The starting design was a 117-residue nanobody directed at a bacterial Phage-Barnase-EndoU-ColicinE5/D-RelE like nuclease 3 domain-containing protein. All structures and binding effects here were computed rather than measured, and may be mistaken.

Target sequence: MAGYYDEILGIVEYPNHVIKGYEGALIALGKAEKERFIAVVYKEINGDDGFIITAYFTSKVKLEREVILWQRQE

Starting nanobody, numbered sequentially: QVQLQESGGGLVQPGGSLRLSCAASGFTISTYNLRWYRQAPGEEREFVAFIKRLFGSTNYADSVKGRFTISRDNGKNTLYLQMNSLKPEDTAVYFCVASTFTSGSSWGQGTQVTVSS

Here is the predicted structure of the unmutated complex.
């Protein structure tokens, strides 16, 4: 994911979807080419604190199987 | 550039109400954590109310629970603080703050609320 830092930050800031991860983590999904997502796993801690755990491209997210916590309006 | 402009402060009698507004520009208000803080002369800034980015869940300082309500209007890109049952101890400059861990925080200039006995 080198060279994708700005894209990853943009996805966390304004994702297409946010789904529930494990252990209090959130997964921000940003649409990528060819029906893939960039998935960004992160945590937010009170106020301004938070961190990105990992990010990866995936075509294997099935939104109907996920707990969708937030999604962008059309 | 993130900008915040508070308004709606003023002089009010104890037991009265005010609604503070915080107009945001340079960002979409729902994508930032939003807070109200207040500061009385000679005091440290005090947390008042919080609304969570995206999800919209809220928290309040114990001293204002049941009297103050934080809300946002995404269509107007504006944060609000409805203040009811005001007391002299609520007298302070009120600041809105927008933050996210990826962009840091931005503060408004403040609006004075004075509750006179």
């Amino acid at each position: 994911m080198a060279g994708y830092y700005d894209e990853i930050l943009g996805i966390v800031e304004y994702p297409n979807h946010v789904i529930k991860g494990y252990e209090g983590a959130l997964i921000a999904l940003g649409k990528a080419e060819k029906e893939r997502f960039i998935a960004v796993v992160y945590k937010e801690i009170n106020g301004d604190d938070g961190f990105i755990i990992t990010a990866y491209f995936t075509s294997k997210v099935k939104l109907e199987r996920e707990v969708i916590l937030w999604q962008r309006q059309e | 550039q993130v900008q915040l402009q508070e308004s709606g402060g003023g002089l009010v009698q104890p037991g009265g109400s005010l609604r503070l507004s915080c107009a945001a520009s340079g960002f979409t208000i729902s994508t930032y954590n939003l807070r109200w803080y207040r500061q009385a002369p000679g005091e440290e800034r005090e947390f008042v109310a919080f609304i969570k980015r995206l999800f919209g869940s809220t928290n309040y300082a114990d001293s204002v629970k049941g009297r103050f309500t934080i809300s946002r209007d995404n269509g107007k890109n504006t944060l609000y603080l409805q203040m009811n049952s005001l007391k002299p101890e609520d007298t302070a400059v009120y600041f809105c703050v927008a933050s996210t861990f990826t962009s840091g925080s931005s503060w408004g200039q403040g609006t004075q609320v004075t509750v006179s006995s």

In CDR1, Thr31 rested on the target's Tyr14, while Asn33 and Arg35 reached its Gly47 and Asp48. In CDR2, Lys52 and Arg53 formed salt bridges with the target's Glu44, and Leu54 and Phe55 covered a hydrophobic patch around its Trp70. CDR3 ran from the target's Asp48 to its helix bearing Leu9, Val12 and Glu13.

Each trial was built on the baseline, the best design up to that point. Edited residues are always the binder's, and the partners they touch are the target's.

## Trial 1: positions 53 and 101

The edits were Arg53 to Asn and Phe101 to Trp. Arg53 had hydrogen-bonded to the backbone of Val12 and Glu13 and paired with Glu44. Phe101 had packed against Val12, Tyr42, Glu44, Asp49, Gly50 and Phe51.

The predicted interface was far worse than the baseline's. No reliable pose emerged, and the two edits could not be separated.

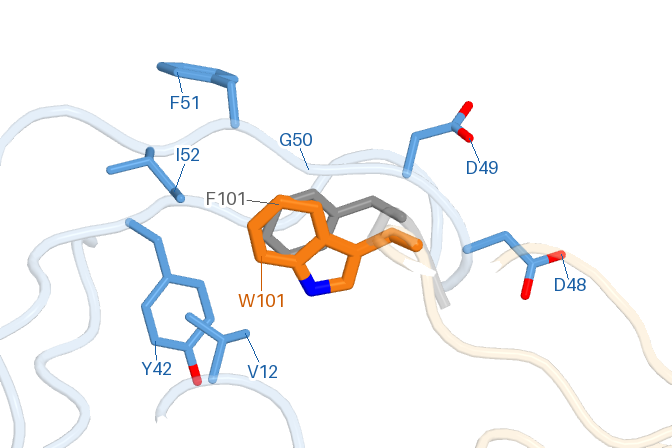
Phe101 to Trp near the target's Val12, Tyr42 and Phe51, with the old side chain gray, the new one orange and target residues blue. In every panel, a dashed line is a polar contact in that particular model; the text counts only contacts that most of the models share.

## Trial 2: position 53

Arg53 to Ser was tried alone, at the residue linking the target's helix backbone to Glu44.

With this edit, predicted association deteriorated sharply, and the binder had no dependable placement. Serine is short and neutral, so it probably could not replace arginine's reach, charge and multiple hydrogen-bond donors.

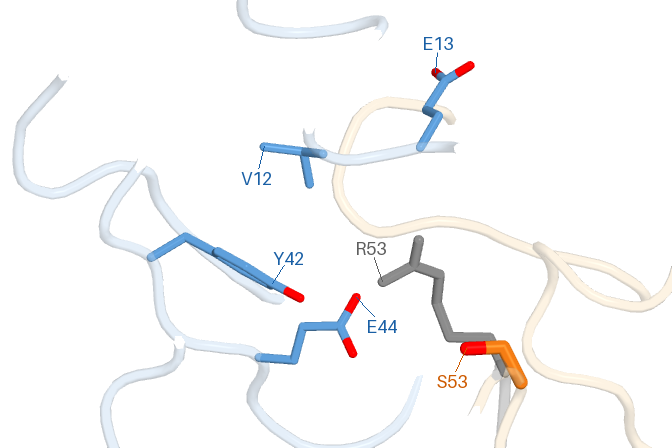
Arg53 to Ser, overlaid on the baseline pose, with the target's Val12, Glu13 and Glu44.

## Trial 3: positions 99 and 103

Ser99 to Asp was paired with Ser103 to Gln. Ser99 had hydrogen-bonded to Asp48, while Ser103 had no consistent partner.

Judged against the baseline, the pair conferred greatly diminished predicted binding. The pose was uncertain, but repulsion between the new carboxylate and the target's Asp48 was a plausible cause.

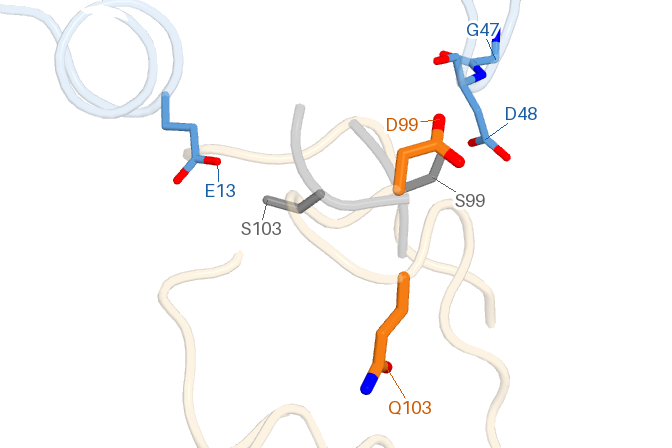
Ser99 to Asp and Ser103 to Gln, overlaid on the baseline pose, with the target's Glu13, Gly47 and Asp48.

## Trial 4: positions 99 and 100

Ser99 to Asp came with Thr100 to Ile. Both old residues had met Asp48, the serine through a hydrogen bond and the threonine only glancingly.

The modelled interface was much poorer than the baseline's, with no settled pose. Two losses sharing Asp99 suggested that acid was unwelcome here, though neither isolated it.

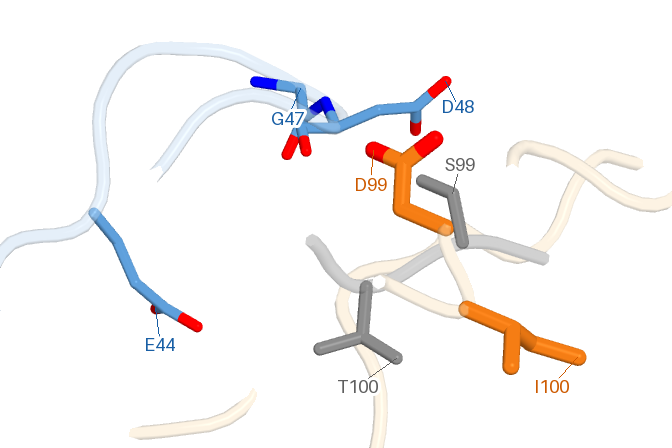
Ser99 to Asp and Thr100 to Ile, overlaid on the baseline pose, with the target's Glu44, Gly47 and Asp48.

## Trial 5: position 99

Ser99 to Arg put a long, positive side chain in place of the hydroxyl bonded to Asp48.

Predicted association fell steeply, leaving no trustworthy contacts to explain why. Opposite charge alone was evidently insufficient, perhaps because the binder's Arg35 already paired with that aspartate.

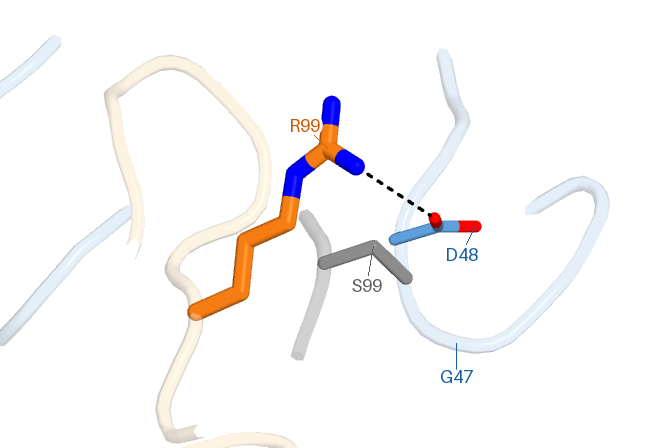
Ser99 to Arg beside the target's Gly47 and Asp48.

## Trial 6: positions 55 and 101

Phe55 to Met and Phe101 to Arg replaced two aromatic rings. Phe55 had covered Val18, Leu26, Leu69 and Trp70, and Phe101 had sat among Val12, Tyr42, Phe51 and their neighbours.

Relative to the baseline, the pair weakened predicted binding, and no firm pose was found. Methionine may have covered its patch less well, or arginine may have been costly to bury among nonpolar groups.

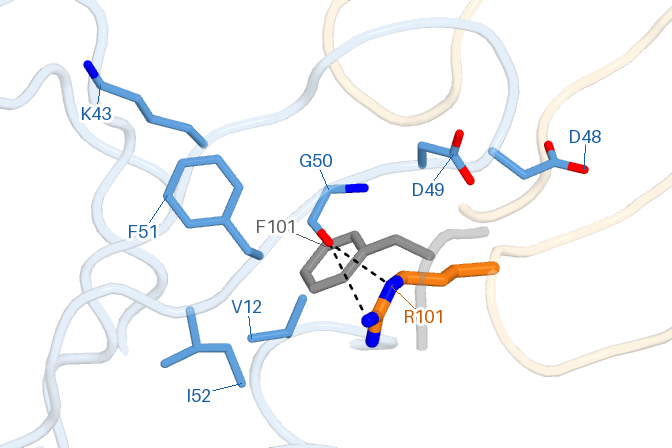
Phe101 to Arg near the target's Val12, Phe51 and Ile52.

## Trial 7: positions 31 and 105

Thr31 to Ala was combined with Ser105 to Lys. Thr31 had leaned on Tyr14, and Ser105 had made no lasting contact.

The computed interface was worse than the baseline's, and its geometry was unresolved. Alanine offers the tyrosine less surface, although the lysine could also have contributed.

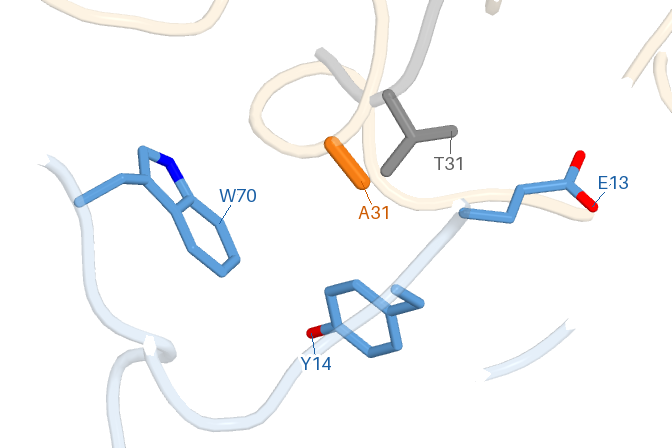
Thr31 to Ala with the target's Glu13, Tyr14 and Trp70.

## Trial 8: position 99

Ser99 to Trp exchanged the small hydrogen-bond partner of Asp48 for a large aromatic residue.

With this edit, predicted association improved, and the variant became the baseline. Trp99 lay against Glu44, Asp48, Asp49 and Gly50 and hydrogen-bonded to the backbone of Asp48. The binder's Asn33 gained a hydrogen bond to Glu44 and packing on Gly47, and Arg35 gained packing on Asp48, while Phe101 lost touch with Asp49. A broad, neutral ring probably suited this turn by covering it without adding charge.

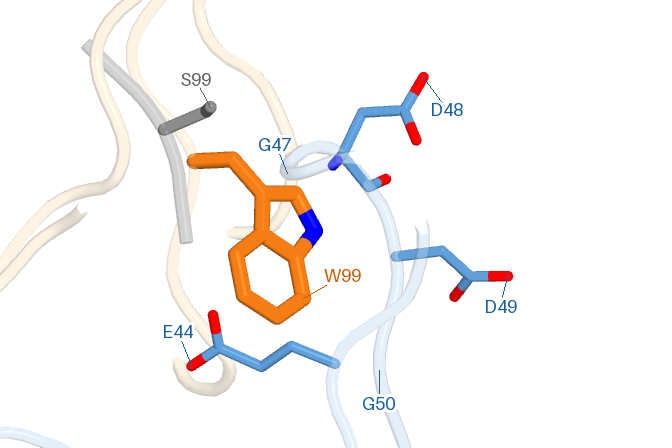
Ser99 to Trp with the target's Glu44, Asp48, Asp49 and Gly50.

## Trial 9: positions 53 and 99

Arg53 to Lys accompanied Trp99 to Gly. Arg53 had linked the helix backbone to Glu44, and Trp99 had covered the turn around Asp48.

Against the baseline, the pair conferred much weaker predicted binding and no credible pose. Lysine keeps the charge but lacks arginine's spread of donors, and glycine removes the ring entirely. Either could have mattered.

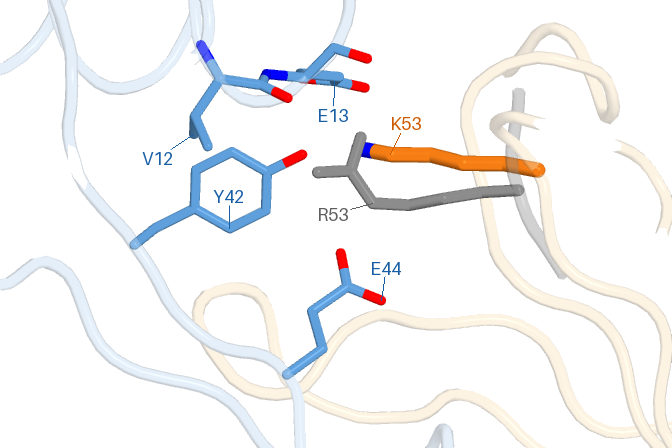
Arg53 to Lys, overlaid on the baseline pose, with the target's Val12, Glu13 and Glu44.

## Trial 10: positions 35 and 54

The edits were Arg35 to Lys and Leu54 to Val. Arg35 had formed a salt bridge with Asp48. Leu54 had packed against Pro15 and Trp70, also making a backbone hydrogen bond to the latter.

The predicted interface was far poorer than the baseline's, with no clear placement. Lysine preserved the charge, whereas the shorter, β-branched valine may have fallen short of its partners, but neither was tested alone.

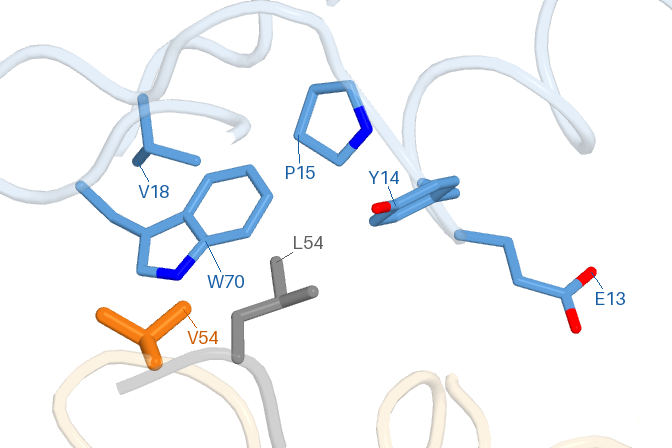
Leu54 to Val, overlaid on the baseline pose, with the target's Pro15, Val18 and Trp70.

## Trial 11: positions 35 and 101

Arg35 to Phe came with Phe101 to Tyr. Arg35 had paired with Asp48, and Phe101 had contacted Val12, Tyr42, Glu44, Gly50, Phe51 and Ile52.

Modelled association deteriorated greatly, and no pose could be trusted. Phenylalanine cannot form the salt bridge, and tyrosine may have buried a hydroxyl without a partner.

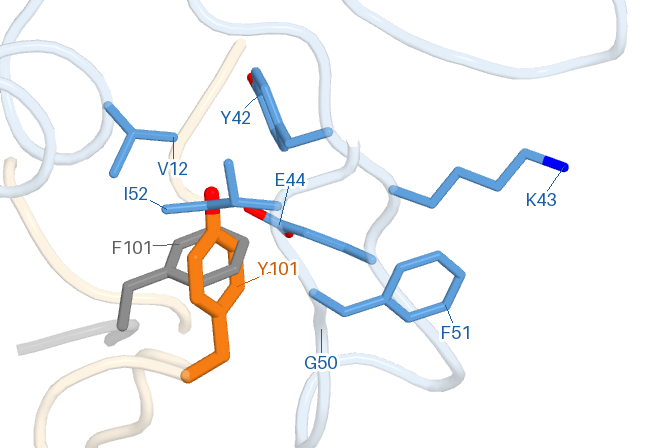
Phe101 to Tyr, overlaid on the baseline pose, with the target's Val12, Tyr42, Phe51 and Ile52.

## Trial 12: positions 33 and 53

Asn33 to His was paired with Arg53 to Glu. Asn33 had hydrogen-bonded to Glu44 and the Gly47 backbone, while Arg53 had held Glu44 and the helix backbone.

Compared with the baseline, predicted binding was greatly diminished and the pose indeterminate. Glutamate would be expected to repel the target's Glu44 and cannot donate to backbone carbonyls. The histidine's share was unknown.

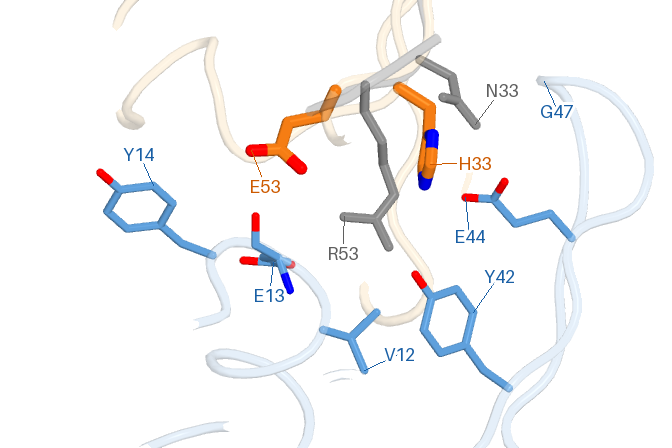
Asn33 to His and Arg53 to Glu with the target's Val12, Glu13, Glu44 and Gly47.

## Trial 13: positions 31 and 53

Thr31 to Lys and Arg53 to Leu altered the residue resting on Tyr14 and the one bridging Val12, Glu13 and Glu44.

The computed interface was much worse than the baseline's, without a convincing pose. Leucine's side chain offers neither charge nor hydrogen bonds, a likely problem whatever the lysine did.

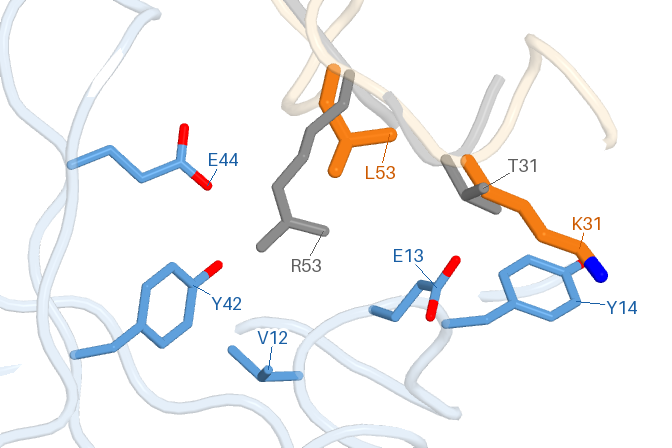
Thr31 to Lys and Arg53 to Leu, overlaid on the baseline pose, with the target's Glu13, Tyr14 and Glu44.

## Trial 14: positions 100 and 101

Thr100 to Ser accompanied Phe101 to Trp. Thr100 had only brushed Glu13, and Phe101 had occupied the site formed by Val12, Tyr42, Glu44, Gly50, Phe51 and Ile52.

With these edits, predicted association improved, and both entered the baseline. Ser100 hydrogen-bonded to Glu13. Trp101 kept all the old packing and added a hydrogen bond to Glu44 and a backbone one to Glu13. The binder's Arg35 gained contacts with Asn46 and Gly47, and Arg53 packed against Glu13, while Trp99 released Glu44 and Gly50.

An indole, which both packs and donates a hydrogen bond, plausibly suited a nonpolar site with an acidic rim, though the serine might have contributed as much. In hindsight, Asn53 was the likelier liability in trial 1.

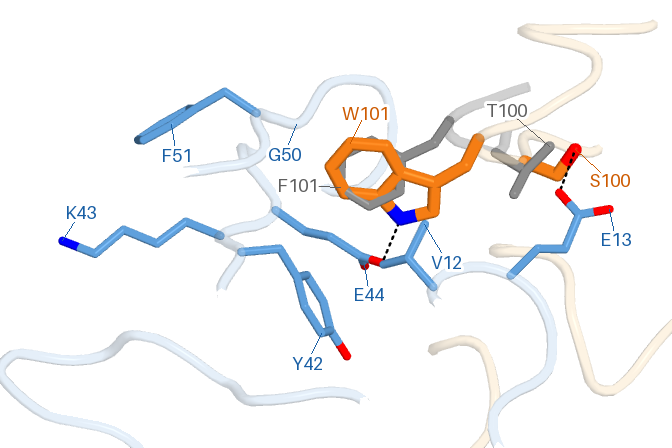
Thr100 to Ser and Phe101 to Trp with the target's Val12, Glu13, Tyr42, Glu44 and Phe51.

## Trial 15: positions 53 and 55

Arg53 to Asn came with Phe55 to Leu. Arg53 had engaged Val12, Glu13 and Glu44, and Phe55 had spanned Val18, Leu26, Leu69 and Trp70.

Judged against the baseline, the pair sharply reduced predicted binding. Asn53 merely grazed Glu44, and Leu55 reached only Leu69 and Trp70. The binder's Thr31 also lost packing on Glu13, as did Arg35 on Gly47. Both replacements appeared too small for their sites.

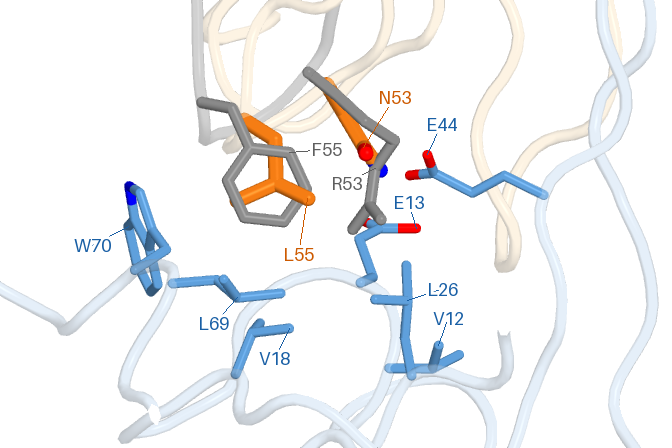
Arg53 to Asn and Phe55 to Leu with the target's Val18, Leu26, Glu44, Leu69 and Trp70.

## Trial 16: positions 35 and 55

Arg35 to Glu was combined with Phe55 to Leu. Arg35 had bonded to the Asn46 backbone, touched Gly47 and paired with Asp48, while Phe55 had covered the Trp70 patch.

The predicted interface was far worse than the baseline's, and no reliable pose remained. Like charges facing each other at the target's Asp48 probably compounded the loss of the ring.

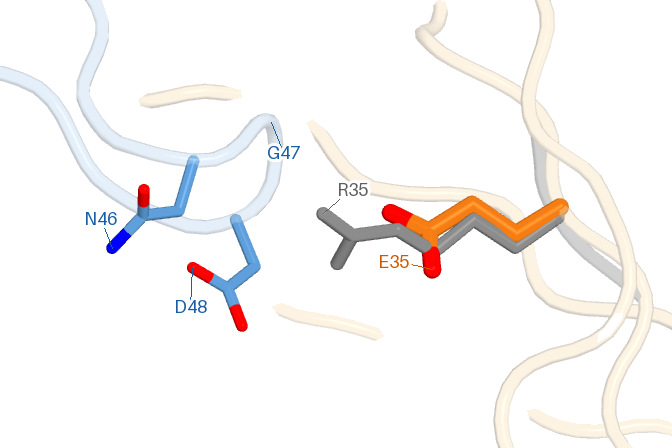
Arg35 to Glu, overlaid on the baseline pose, with the target's Asn46, Gly47 and Asp48.

## Trial 17: positions 32 and 54

The edits were Tyr32 to Phe and Leu54 to Arg. Tyr32 had skimmed Glu13. Leu54 had packed against Pro15 and Trp70, with a backbone hydrogen bond to Trp70.

Modelled association deteriorated markedly. Phe32 had no stable contact, and Arg54 kept the packing but traded the Trp70 bond for one to the Glu13 backbone. The binder's Arg53 swapped packing on Glu13 for a salt bridge, and Trp101 gained packing there, but Thr31 lost both Glu13 and Tyr14. That rearrangement may have outweighed the gains, though the contacts did not clearly explain so large a drop.

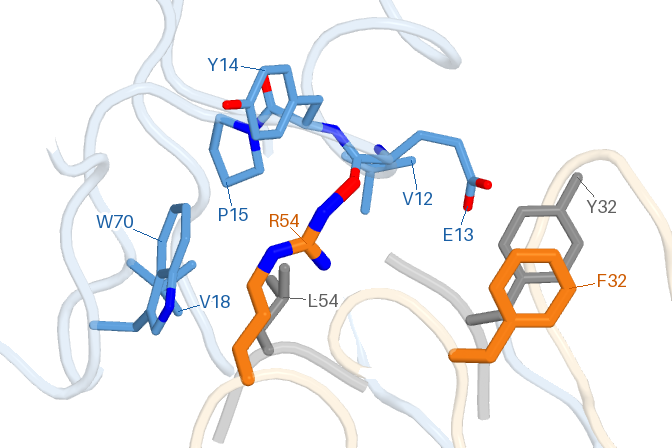
Tyr32 to Phe and Leu54 to Arg with the target's Glu13, Tyr14, Pro15 and Trp70.

## Trial 18: positions 32 and 35

Tyr32 to Trp was paired with Arg35 to Lys. Tyr32 had lightly touched Glu13, and Arg35 had engaged Asn46, Gly47 and Asp48.

Relative to the baseline, the pair conferred improved predicted binding, and both edits were kept. Trp32 still only grazed Glu13, Lys35 reproduced the arginine's contacts, and the binder's Arg53 lost its packing on Glu13. The contacts did not explain the gain. Lysine's acceptance here did, however, point toward Val54 as the problem in trial 10.

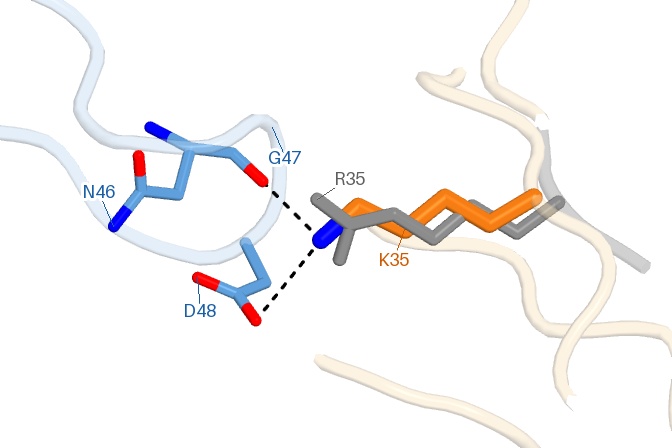
Arg35 to Lys with the target's Asn46, Gly47 and Asp48.

## The resulting design

The best design came from trial 18 and carried Tyr32 to Trp, Arg35 to Lys, Ser99 to Trp, Thr100 to Ser and Phe101 to Trp. It had a confidently modelled interface and was predicted to bind far better than the start.

Final sequence: QVQLQESGGGLVQPGGSLRLSCAASGFTISTWNLKWYRQAPGEEREFVAFIKRLFGSTNYADSVKGRFTISRDNGKNTLYLQMNSLKPEDTAVYFCVAWSWTSGSSWGQGTQVTVSS

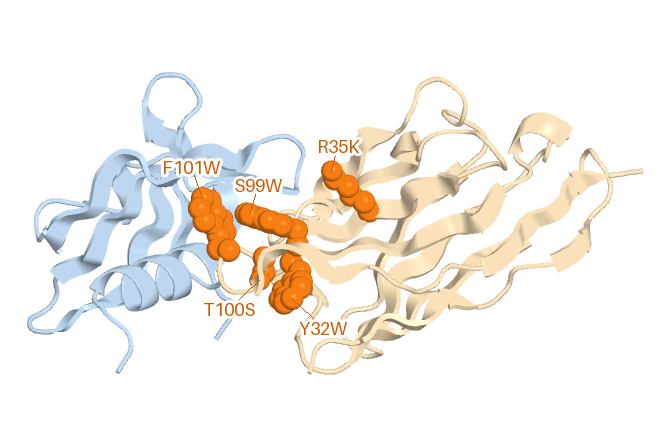
The final complex, with the target pale blue, the binder pale orange and side chains that differ from the start as orange spheres.

## What the target wants

The predictions favored positive charge and hydrogen-bond donors facing the target's acids. Arginine at binder position 53 tied Glu44 to the helix backbone, and every variant replacing it fared much worse, although only serine was tested alone. Lys52 and Asn33 also held Glu44. At position 35, either lysine or arginine could pair with Asp48.

They also favored broad aromatic surfaces: tryptophan at 99 over the Asp48 turn, tryptophan at 101 among the target's Val12, Tyr42 and Phe51, and phenylalanine at 55 beside Leu54 on the Trp70 patch. Small polar residues completed the interface, with Ser100 and Thr102 bonding to the target's Glu13 and Thr31 resting on its Tyr14.

The predictions argued against acids at binder positions 35, 53 and 99, arginine at 54, 99 or 101, and smaller side chains at 54 and 55. Most of these warnings came from paired edits and so are less certain than the single-edit results.